Design review of a minibinder against a Flavobacterium HTH domain-containing protein

The target was an HTH domain-containing protein from Flavobacterium.

Target sequence: MPFSLKDLEQLSQYKNHTIKFDGYDYWWYSKIDNKWSLHCIKPFKSYQQGLEYIKYWLVKYAQEVINNEAIFERITDNVIKDVNIYEIANSNLKPLNKVIKILEIRPNLNQTEISEYLNITKMAVSKHFKKLKYVR

Starting binder: SSERRRELLRRLSELLQKFQRGELTQEEFREFESIMKELFASGGIMDNPKNRRIMEDLYDFVRAMMNQ

Predicted starting complex, target first:
């Protein structure tokens, strides 16, 4: 049994969302800035239909927040990695140790990418790779 | 940590899809509550007032539906 009348009434009055019956149809209202406003274009024929519609949209809104946050987290991670790599590049470490530490942060970098970070030739990077015996 | 946060968000998305399909178990509901509490406490997503309202409304709705 999906919902009881008590559950529907309790949910319809919960915090920022409610379903109001106007004598004929059921309407979704949301509370924004302490004011109740109509939140649907068309009415519902039952409380249950209204709850399924609210469920759909609340999940959809939340999924958009999650998706946007996941994208932001990925961008932030890449920025932090680049800052750390440039700190290594500008450090007093010997070049071989710079390559080692940079690869700890981004293991899939190729020799061209490392040469760009370190501002040294690909040939110099290749010599360091031979010392590390990396196959990349 | 950034890796833990990404995993929490991925798992939350899975749980919400199950909830939408009517397939969320009571064990998965408790997992959902735990994830949401951690996200509410950790900031980031929840520092934006609109995002916080969306996530709080969802949290309250899922709890109301699952507590029958």
């Amino acid at each position: 049994m999906p919902f009881s009348l008590k559950d529907l009434e309790q949910l319809s009055q919960y915090k920022n969302h409610t379903i109001k019956f106007d004598g004929y149809d059921y309407w979704w209202y949301s509370k924004i800035d302490n004011k109740w406003s109509l939140h649907c274009i068309k009415p519902f024929k039952s409380y249950q239909q209204g709850l399924e519609y609210i469920k759909y949209w609340l999940v959809k809104y939340a999924q958009e927040v999650i998706n946007n946050e996941a994208i932001f987290e990925r961008i932030t991670d890449n920025v932090i990695k680049d800052v750390n790599i440039y700190e290594i590049a500008n450090s007093n470490l010997k070049p071989l140790n710079k390559v080692i530490k940079i690869l700890e942060i981004r293991p899939n970098l190729n020799q061209t990418e490392i040469s760009e970070y370190l501002n040294i030739t690909k040939m110099a990077v290749s010599k360091h790779f031979k010392k590390l015996k990396y196959v990349r | 940590s950034s890796e833990r946060r990404r995993e929490l968000l991925r798992r939350l998305s899975e749980l919400l899809q199950k909830f939408q399909r009517g397939e969320l178990t009571q064990e998965e509901f408790r997992e959902f509550e735990s994830i949401m509490k951690e996200l509410f406490a950790s900031g980031g997503i929840m520092d934006n007032p609109k995002n916080r309202r969306i996530m709080e409304d969802l949290y309250d709705f899922v709890r109301a539906m699952m507590n029958q």

All structures and effects described here are model predictions, untested by experiment.

The first trial put phenylalanine in place of the binder's Asn51 and Met55, and isoleucine in place of Phe61, all in helix 3. On the target, Asn51 had touched Val65; Met55 had touched Ala62, Val65 and Ile66; and Phe61 had lain against Ile54, Lys55 and Leu58. Predicted affinity decreased relative to the starting design, which remained the baseline. Both new phenylalanines kept their predecessors' contacts, but Ile61 traded the target's Ile54 and Lys55 for Leu11 and Tyr14. A broad ring may fill that hydrophobic patch better.

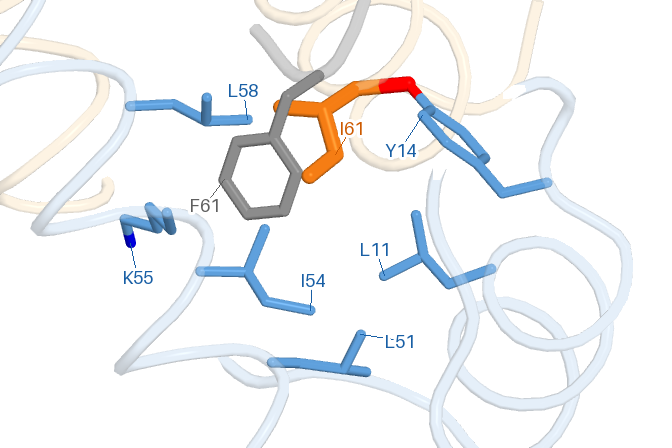
Isoleucine (orange) in place of Phe61 (gray), with target residues in blue, including Tyr14, Ile54, Lys55 and Leu58. In every panel, a dashed line is a polar contact in that particular model; some don't hold up in repeat predictions, and the text doesn't count them.

The second trial put tyrosine in place of Ile45, serine in place of Arg53 and threonine in place of Ile54. The loop residue Ile45 had touched the target's Val65 and Glu69, Arg53 its Asn16 and Lys31 backbone, and Ile54 its Tyr61, Ala62 and Val65. The model expected essentially unaltered binding. Tyr45 added the target's Asn68, Thr54 lost Ala62, and Ser53 made no lasting contact, so gains and losses may have cancelled.

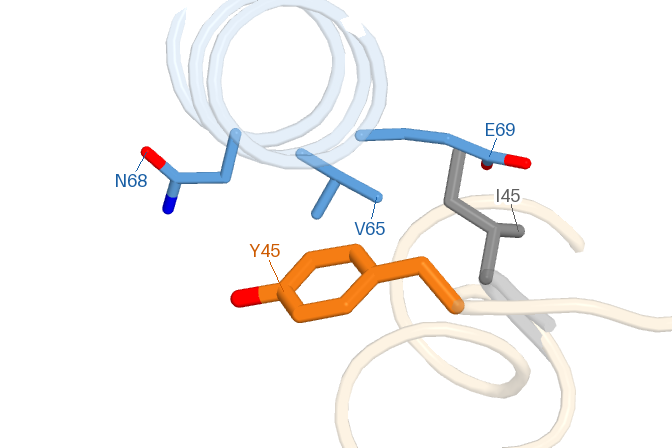
Tyrosine in place of Ile45, beside the target's Val65, Asn68 and Glu69.

The third trial put leucine in place of Gln20, alanine in place of Asp47 and histidine in place of Asn51. Gln20, in helix 1, had touched the target's Tyr56 and Val59 and made a backbone hydrogen bond to Lys55. Asn51 had touched its Val65, while Asp47 had no steady partner. Binding was predicted to be neither stronger nor weaker. Leu20 packed against the target's Lys55 instead of Tyr56 and kept the hydrogen bond, which needs no particular side chain. His51 still met Val65.

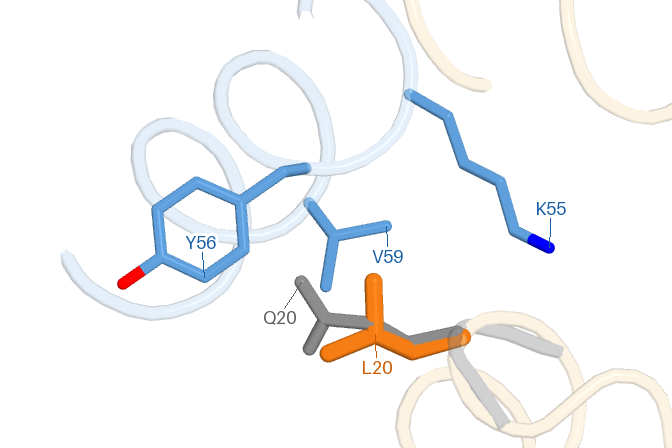
Leucine in place of Gln20, near the target's Lys55, Tyr56 and Val59.

The fourth trial put methionine in place of Gln20, arginine in place of Asp60 and isoleucine in place of Phe61. Gln20 and Phe61 had flanked the target's Lys55, and Asp60 had grazed its Tyr14 and Lys15. The variant lost to the baseline on computed affinity. Met20 kept its packing but not the backbone bond, Ile61 again missed the target's Ile54, and Arg60 brought positive charge close to its Lys15. Repulsion and the missing ring were both plausible causes.

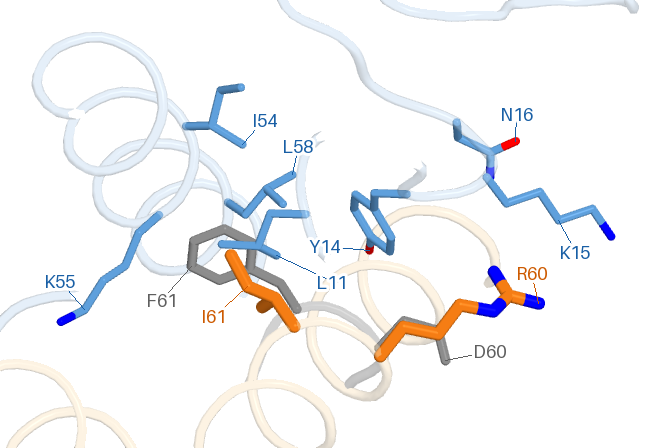
Isoleucine in place of Phe61 and arginine in place of Asp60, near the target's Tyr14, Lys15, Ile54 and Leu58.

The fifth trial put methionine in place of Ser13 and Gln20, and histidine in place of Arg53. Ser13 had hydrogen-bonded to the target's Gln63, Gln20 had rested on its Tyr56 and Val59, and Arg53 had reached its Asn16 and Lys31. Predicted affinity roughly matched the baseline. Met13 packed against the target's Gln63 and Ile66, Met20 added packing on Lys55, and His53 only brushed Asn16. Nonpolar contact may have offset the lost hydrogen bonds.

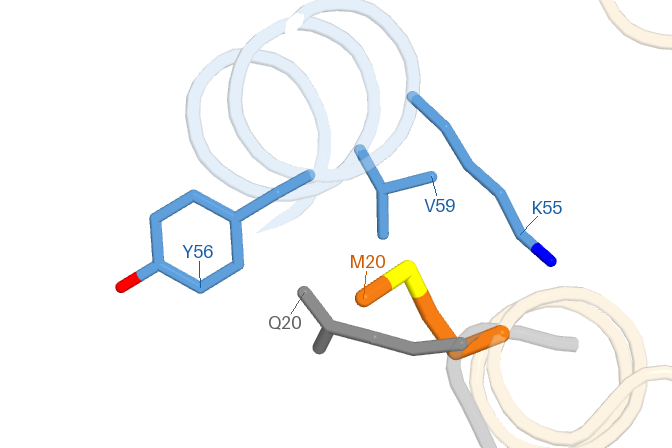
Methionine in place of Gln20, with the target's Lys55, Tyr56 and Val59.

The sixth trial put histidine in place of Arg6, isoleucine in place of Leu9 and tyrosine in place of Phe19, all in helix 1. Arg6 had formed a salt bridge with the target's Asp77, Leu9 had touched its Ile66 and Glu69, and Phe19 its Lys55 and Val59. The model expected about the same binding. Ile9 and Tyr19 preserved that packing, while His6 gave up the salt bridge, which therefore seemed dispensable here.

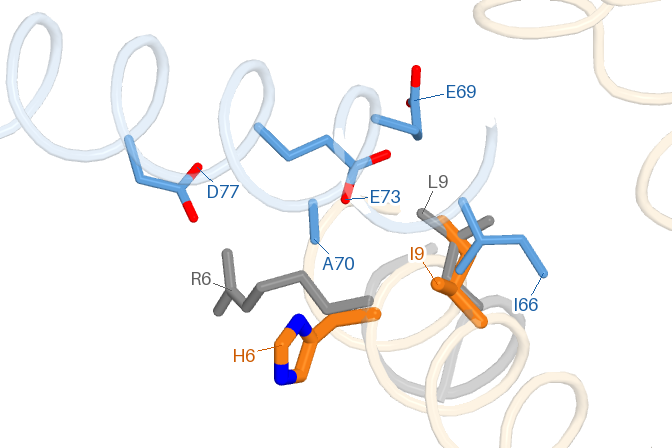
Isoleucine in place of Leu9 and histidine in place of Arg6, near the target's Ile66, Glu69, Glu73 and Asp77.

The seventh trial put tyrosine in place of Leu9 and Arg53, and histidine in place of Leu16. Leu9 had packed against the target's Ile66 and Glu69, Leu16 had lightly touched its Val59, Ala62, Gln63 and Ile66, and Arg53 had met its Asn16 and Lys31. The predicted effect was much weaker binding. The model could not place the binder reliably, leaving no contacts to interpret. Rings at positions 9 and 16 may have crowded the target's helix.

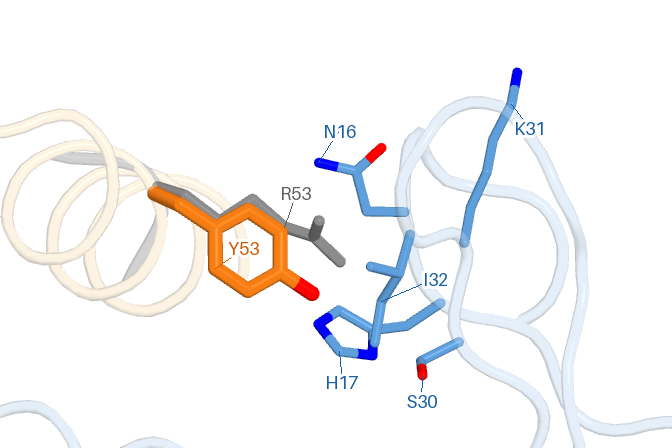
Tyrosine in place of Arg53, overlaid on the baseline's pose near the target's Asn16, His17 and Lys31.

The eighth trial put proline in place of Arg5, isoleucine in place of Phe19 and leucine in place of Met65. Arg5 had formed salt bridges with the target's Glu69 and Glu73, Phe19 had covered its Lys55 and Val59, and Met65 had no steady contact. The variant roughly tied with the baseline on modelled affinity. Ile19 kept the packing, suggesting that no ring was needed there, and Leu65 grazed the target's Lys55. Pro5 lost both bridges, but the binder's Arg6 picked up the one to Glu73, perhaps compensating.

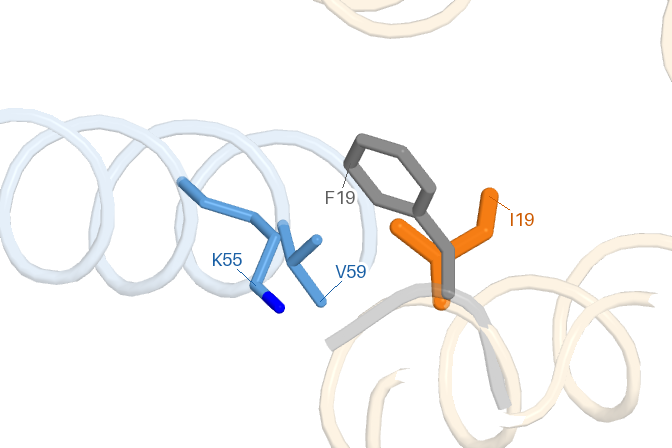
Isoleucine in place of Phe19, beside the target's Lys55 and Val59.

The ninth trial put glutamate in place of Arg6, lysine in place of Arg53 and serine in place of Asp57. Arg6 had paired with the target's Asp77, Arg53 had met its Asn16 and Lys31, and Asp57 had hydrogen-bonded to its Asn16 and His17. Predicted affinity fell below the baseline. Glu6 found a new partner in the target's Arg74 and Lys53 kept the bond to the Lys31 backbone, but Ser57 made neither of aspartate's bonds. That loss was a likely contributor.

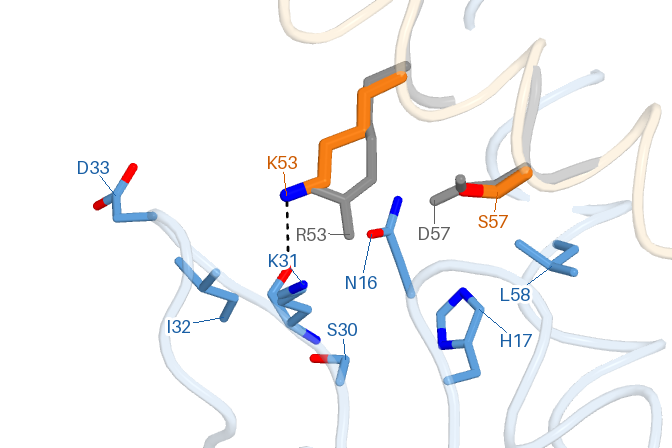
Serine in place of Asp57 and lysine in place of Arg53, near the target's Asn16, His17 and Lys31.

The tenth trial put arginine in place of Gln17, alanine in place of Gln20 and isoleucine in place of the binder's Leu58. On the target, Gln17 had grazed Gln63, Gln20 had touched Lys55, Tyr56 and Val59, and the leucine had sat against Leu58, Val59 and Ala62. The model expected improved binding, and this variant became the baseline. Arg17 and Ile58 kept the same partners, Ala20 lost the target's Tyr56, and the binder's Ser2 and Arg6 gained contacts with Glu73. Isoleucine may have fitted the nonpolar surface better, but the contacts gave no clear explanation.

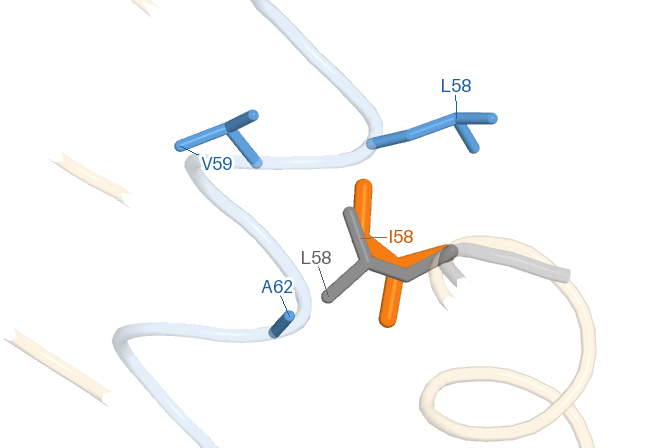
Isoleucine in place of the binder's Leu58, against the target's Leu58, Val59 and Ala62.

The eleventh trial put glutamine in place of Asn51, asparagine in place of Arg53 and threonine in place of Asp57. These had touched, respectively, the target's Val65, its Asn16 and Lys31, and its Asn16 and His17. Binding was predicted to get weaker. Gln51 stayed on Val65 and Asn53 bonded to Asn16, but Thr57 packed against the target's Lys15 and Leu58 without aspartate's hydrogen bonds. As with serine, a short hydroxyl side chain seemed a poor substitute for the carboxylate.

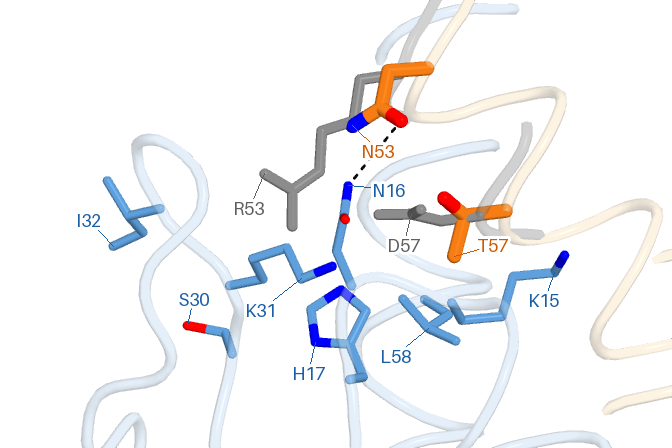
Threonine in place of Asp57 and asparagine in place of Arg53, near the target's Lys15, Asn16, His17 and Leu58.

The twelfth trial put phenylalanine in place of Leu16, aspartate in place of Ile58 and valine in place of Ala64. Leu16 had skimmed the target's helix from Val59 to Ile66, Ile58 had packed against its Leu58, Val59 and Ala62, and Ala64 against its Tyr14. The variant lost heavily to the baseline on computed affinity. No dependable bound structure emerged. Burying a charge at position 58 was probably costly, although the larger side chains at 16 and 64 may also have interfered.

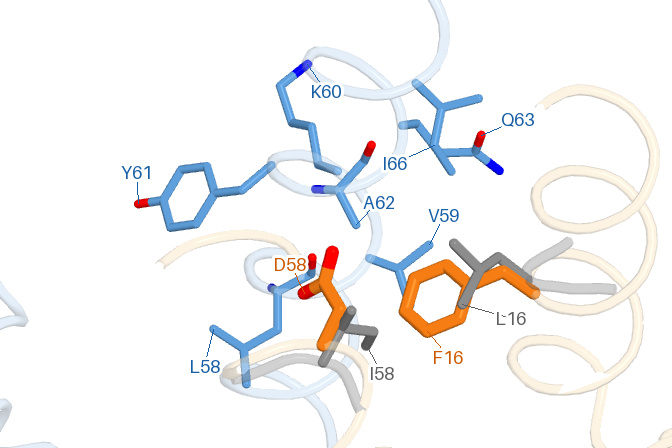
Aspartate in place of Ile58 and phenylalanine in place of Leu16, overlaid on the baseline's pose near the target's Leu58, Val59, Ala62 and Ile66.

The thirteenth trial put methionine in place of Arg5, alanine in place of Ile58 and serine in place of Ala64. Arg5 had bridged the target's Glu69 and Glu73, Ile58 had covered its Leu58, Val59 and Ala62, and Ala64 had met its Tyr14. Predicted affinity dropped far below the baseline. The binding pose was again uncertain. Alanine probably left a gap in the hydrophobic center, perhaps compounded by the lost salt bridges and the polar serine.

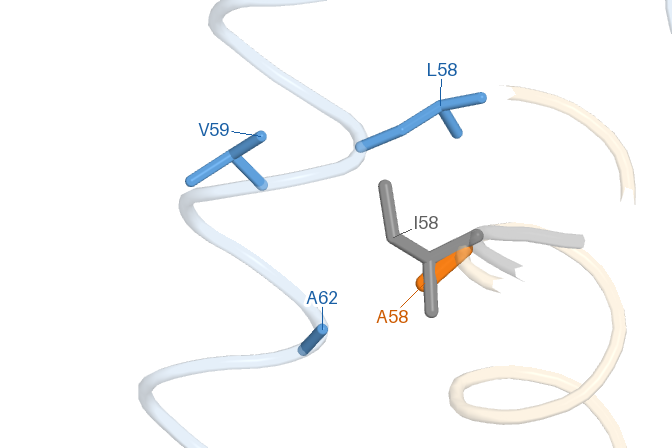
Alanine in place of Ile58, overlaid on the baseline's pose beside the target's Leu58, Val59 and Ala62.

The fourteenth trial put asparagine in place of Arg6, tyrosine in place of Arg17 and leucine in place of Arg53. The arginines had touched, in order, the target's Glu73 and Asp77, its Gln63 (lightly), and its Asn16 and Lys31. The model expected diminished binding. Asn6 lost the salt bridge, Tyr17 still only grazed Gln63, and Leu53 held no target contact. Similar losses at 6 and 53 had been tolerated separately, so their combination may have mattered.

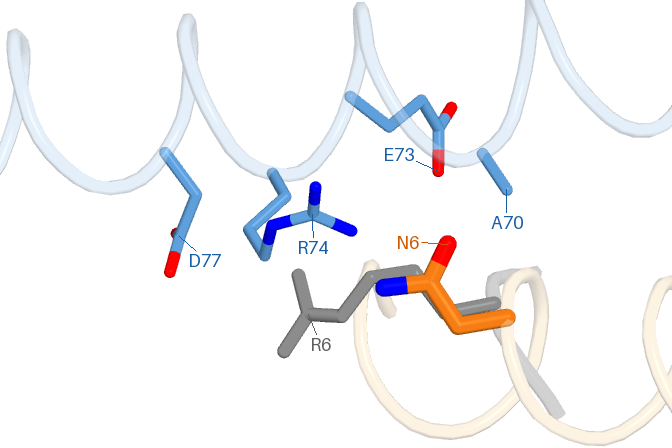
Asparagine in place of Arg6, near the target's Ala70, Glu73, Arg74 and Asp77.

The fifteenth trial put glutamate in place of Ala20, lysine in place of Arg63 and glutamine in place of Met65. Ala20 had touched the target's Val59 and made a backbone bond to Lys55, Met65 had brushed its Tyr14 and Leu51, and Arg63 had no steady partner. The predicted effect was stronger binding, and the variant became the baseline. Glu20 added packing on the target's Lys55, the binder's Phe19 gained a backbone bond to that lysine, and Gln65 hydrogen-bonded to the target's Tyr14. Lys63 stayed free. Either region could have supplied the gain.

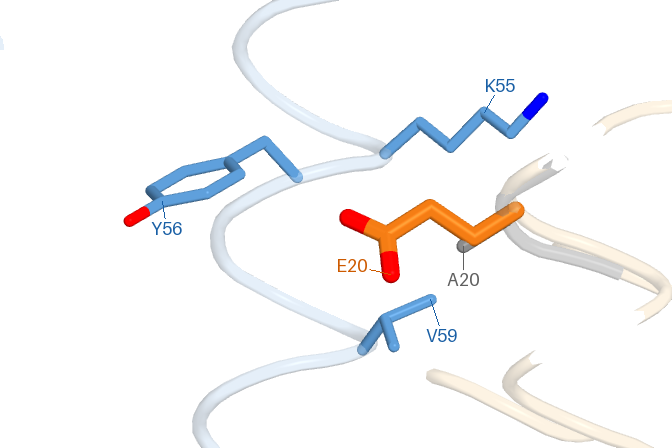
Glutamate in place of Ala20, with the target's Lys55, Tyr56 and Val59.

The sixteenth trial put methionine in place of Arg17, lysine in place of Arg53 and alanine in place of Ile58. Arg17 had grazed the target's Gln63, Arg53 had met its Asn16 and Lys31, and Ile58 had packed against its Leu58, Val59 and Ala62. The variant lost to the baseline on modelled affinity. Met17 changed little, Lys53 dropped the bond to Lys31, and Ala58 scarcely reached the target, again suggesting an underfilled center. The pose survived, so this alanine alone probably did not explain the thirteenth trial's larger drop.

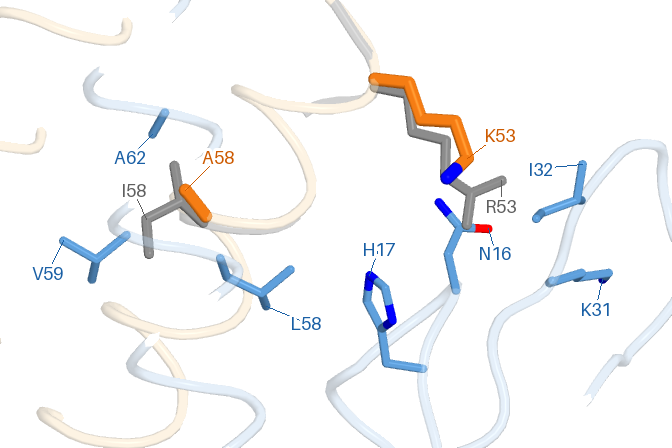
Lysine in place of Arg53 and alanine in place of Ile58, near the target's Asn16, Lys31, Leu58 and Ala62.

The seventeenth trial put leucine in place of Arg5, glutamine in place of Ser13 and glycine in place of Asp60. Arg5 had formed salt bridges with the target's Glu69 and Glu73, Asp60 had formed one with its Lys15, and Ser13 had hydrogen-bonded to its Gln63. Predicted affinity decreased sharply from the baseline. Gln13 added contacts with the target's Ile66 and Asn67, but all three salt bridges disappeared, as did the bond from the binder's Gln65 to Tyr14. Glycine may also have loosened helix 3.

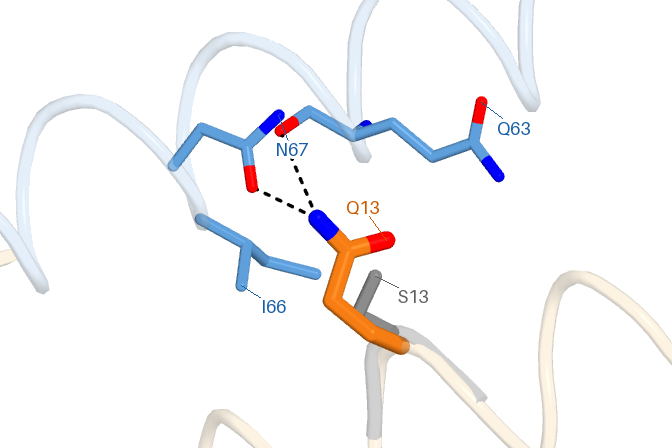
Glutamine in place of Ser13, beside the target's Gln63, Ile66 and Asn67.

The best design came from the fifteenth trial and carried Arg17, Glu20, Ile58, Lys63 and Gln65. It was predicted to bind far better than the start, with a confidently modelled interface.

Final binder: SSERRRELLRRLSELLRKFERGELTQEEFREFESIMKELFASGGIMDNPKNRRIMEDIYDFVKAQMNQ

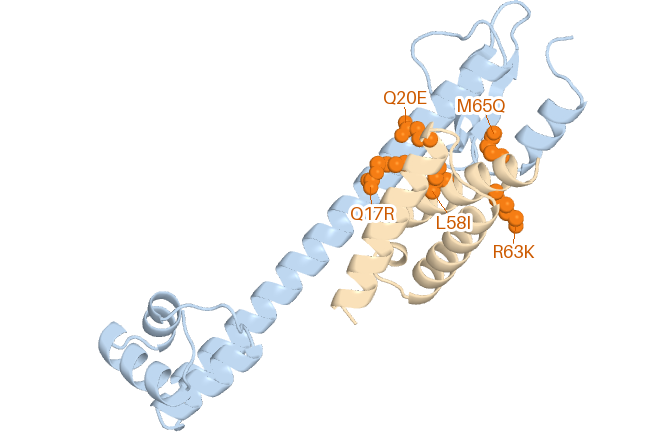
The final complex, with the target pale blue, the binder pale orange and side chains that differ from the start as orange spheres.

For this target, the predictions favor hydrophobic coverage of the helical face from its Ile54 to its Ile66. On the binder, that means a branched nonpolar residue at 58 and phenylalanine at 61, supported by Leu9, Leu12, Leu16, Ile54, Met55 and a hydrophobic side chain at 19. Around that center, they favor Asp57 against the target's Asn16 and His17, Asp60 against its Lys15, and Gln65 against its Tyr14. They also favor Glu20 beside the target's Lys55, and arginines at 5 and 6 facing its acidic Glu69, Glu73 and Asp77, although either arginine could sometimes be spared. Binder positions 20, 51 and 53 tolerated several side chains.

Because mutations were always combined, each preference is an inference. With that caveat, the predictions argue against alanine or aspartate at binder position 58, isoleucine at 61, serine or threonine at 57, arginine or glycine at 60, and rings at 9 and 16.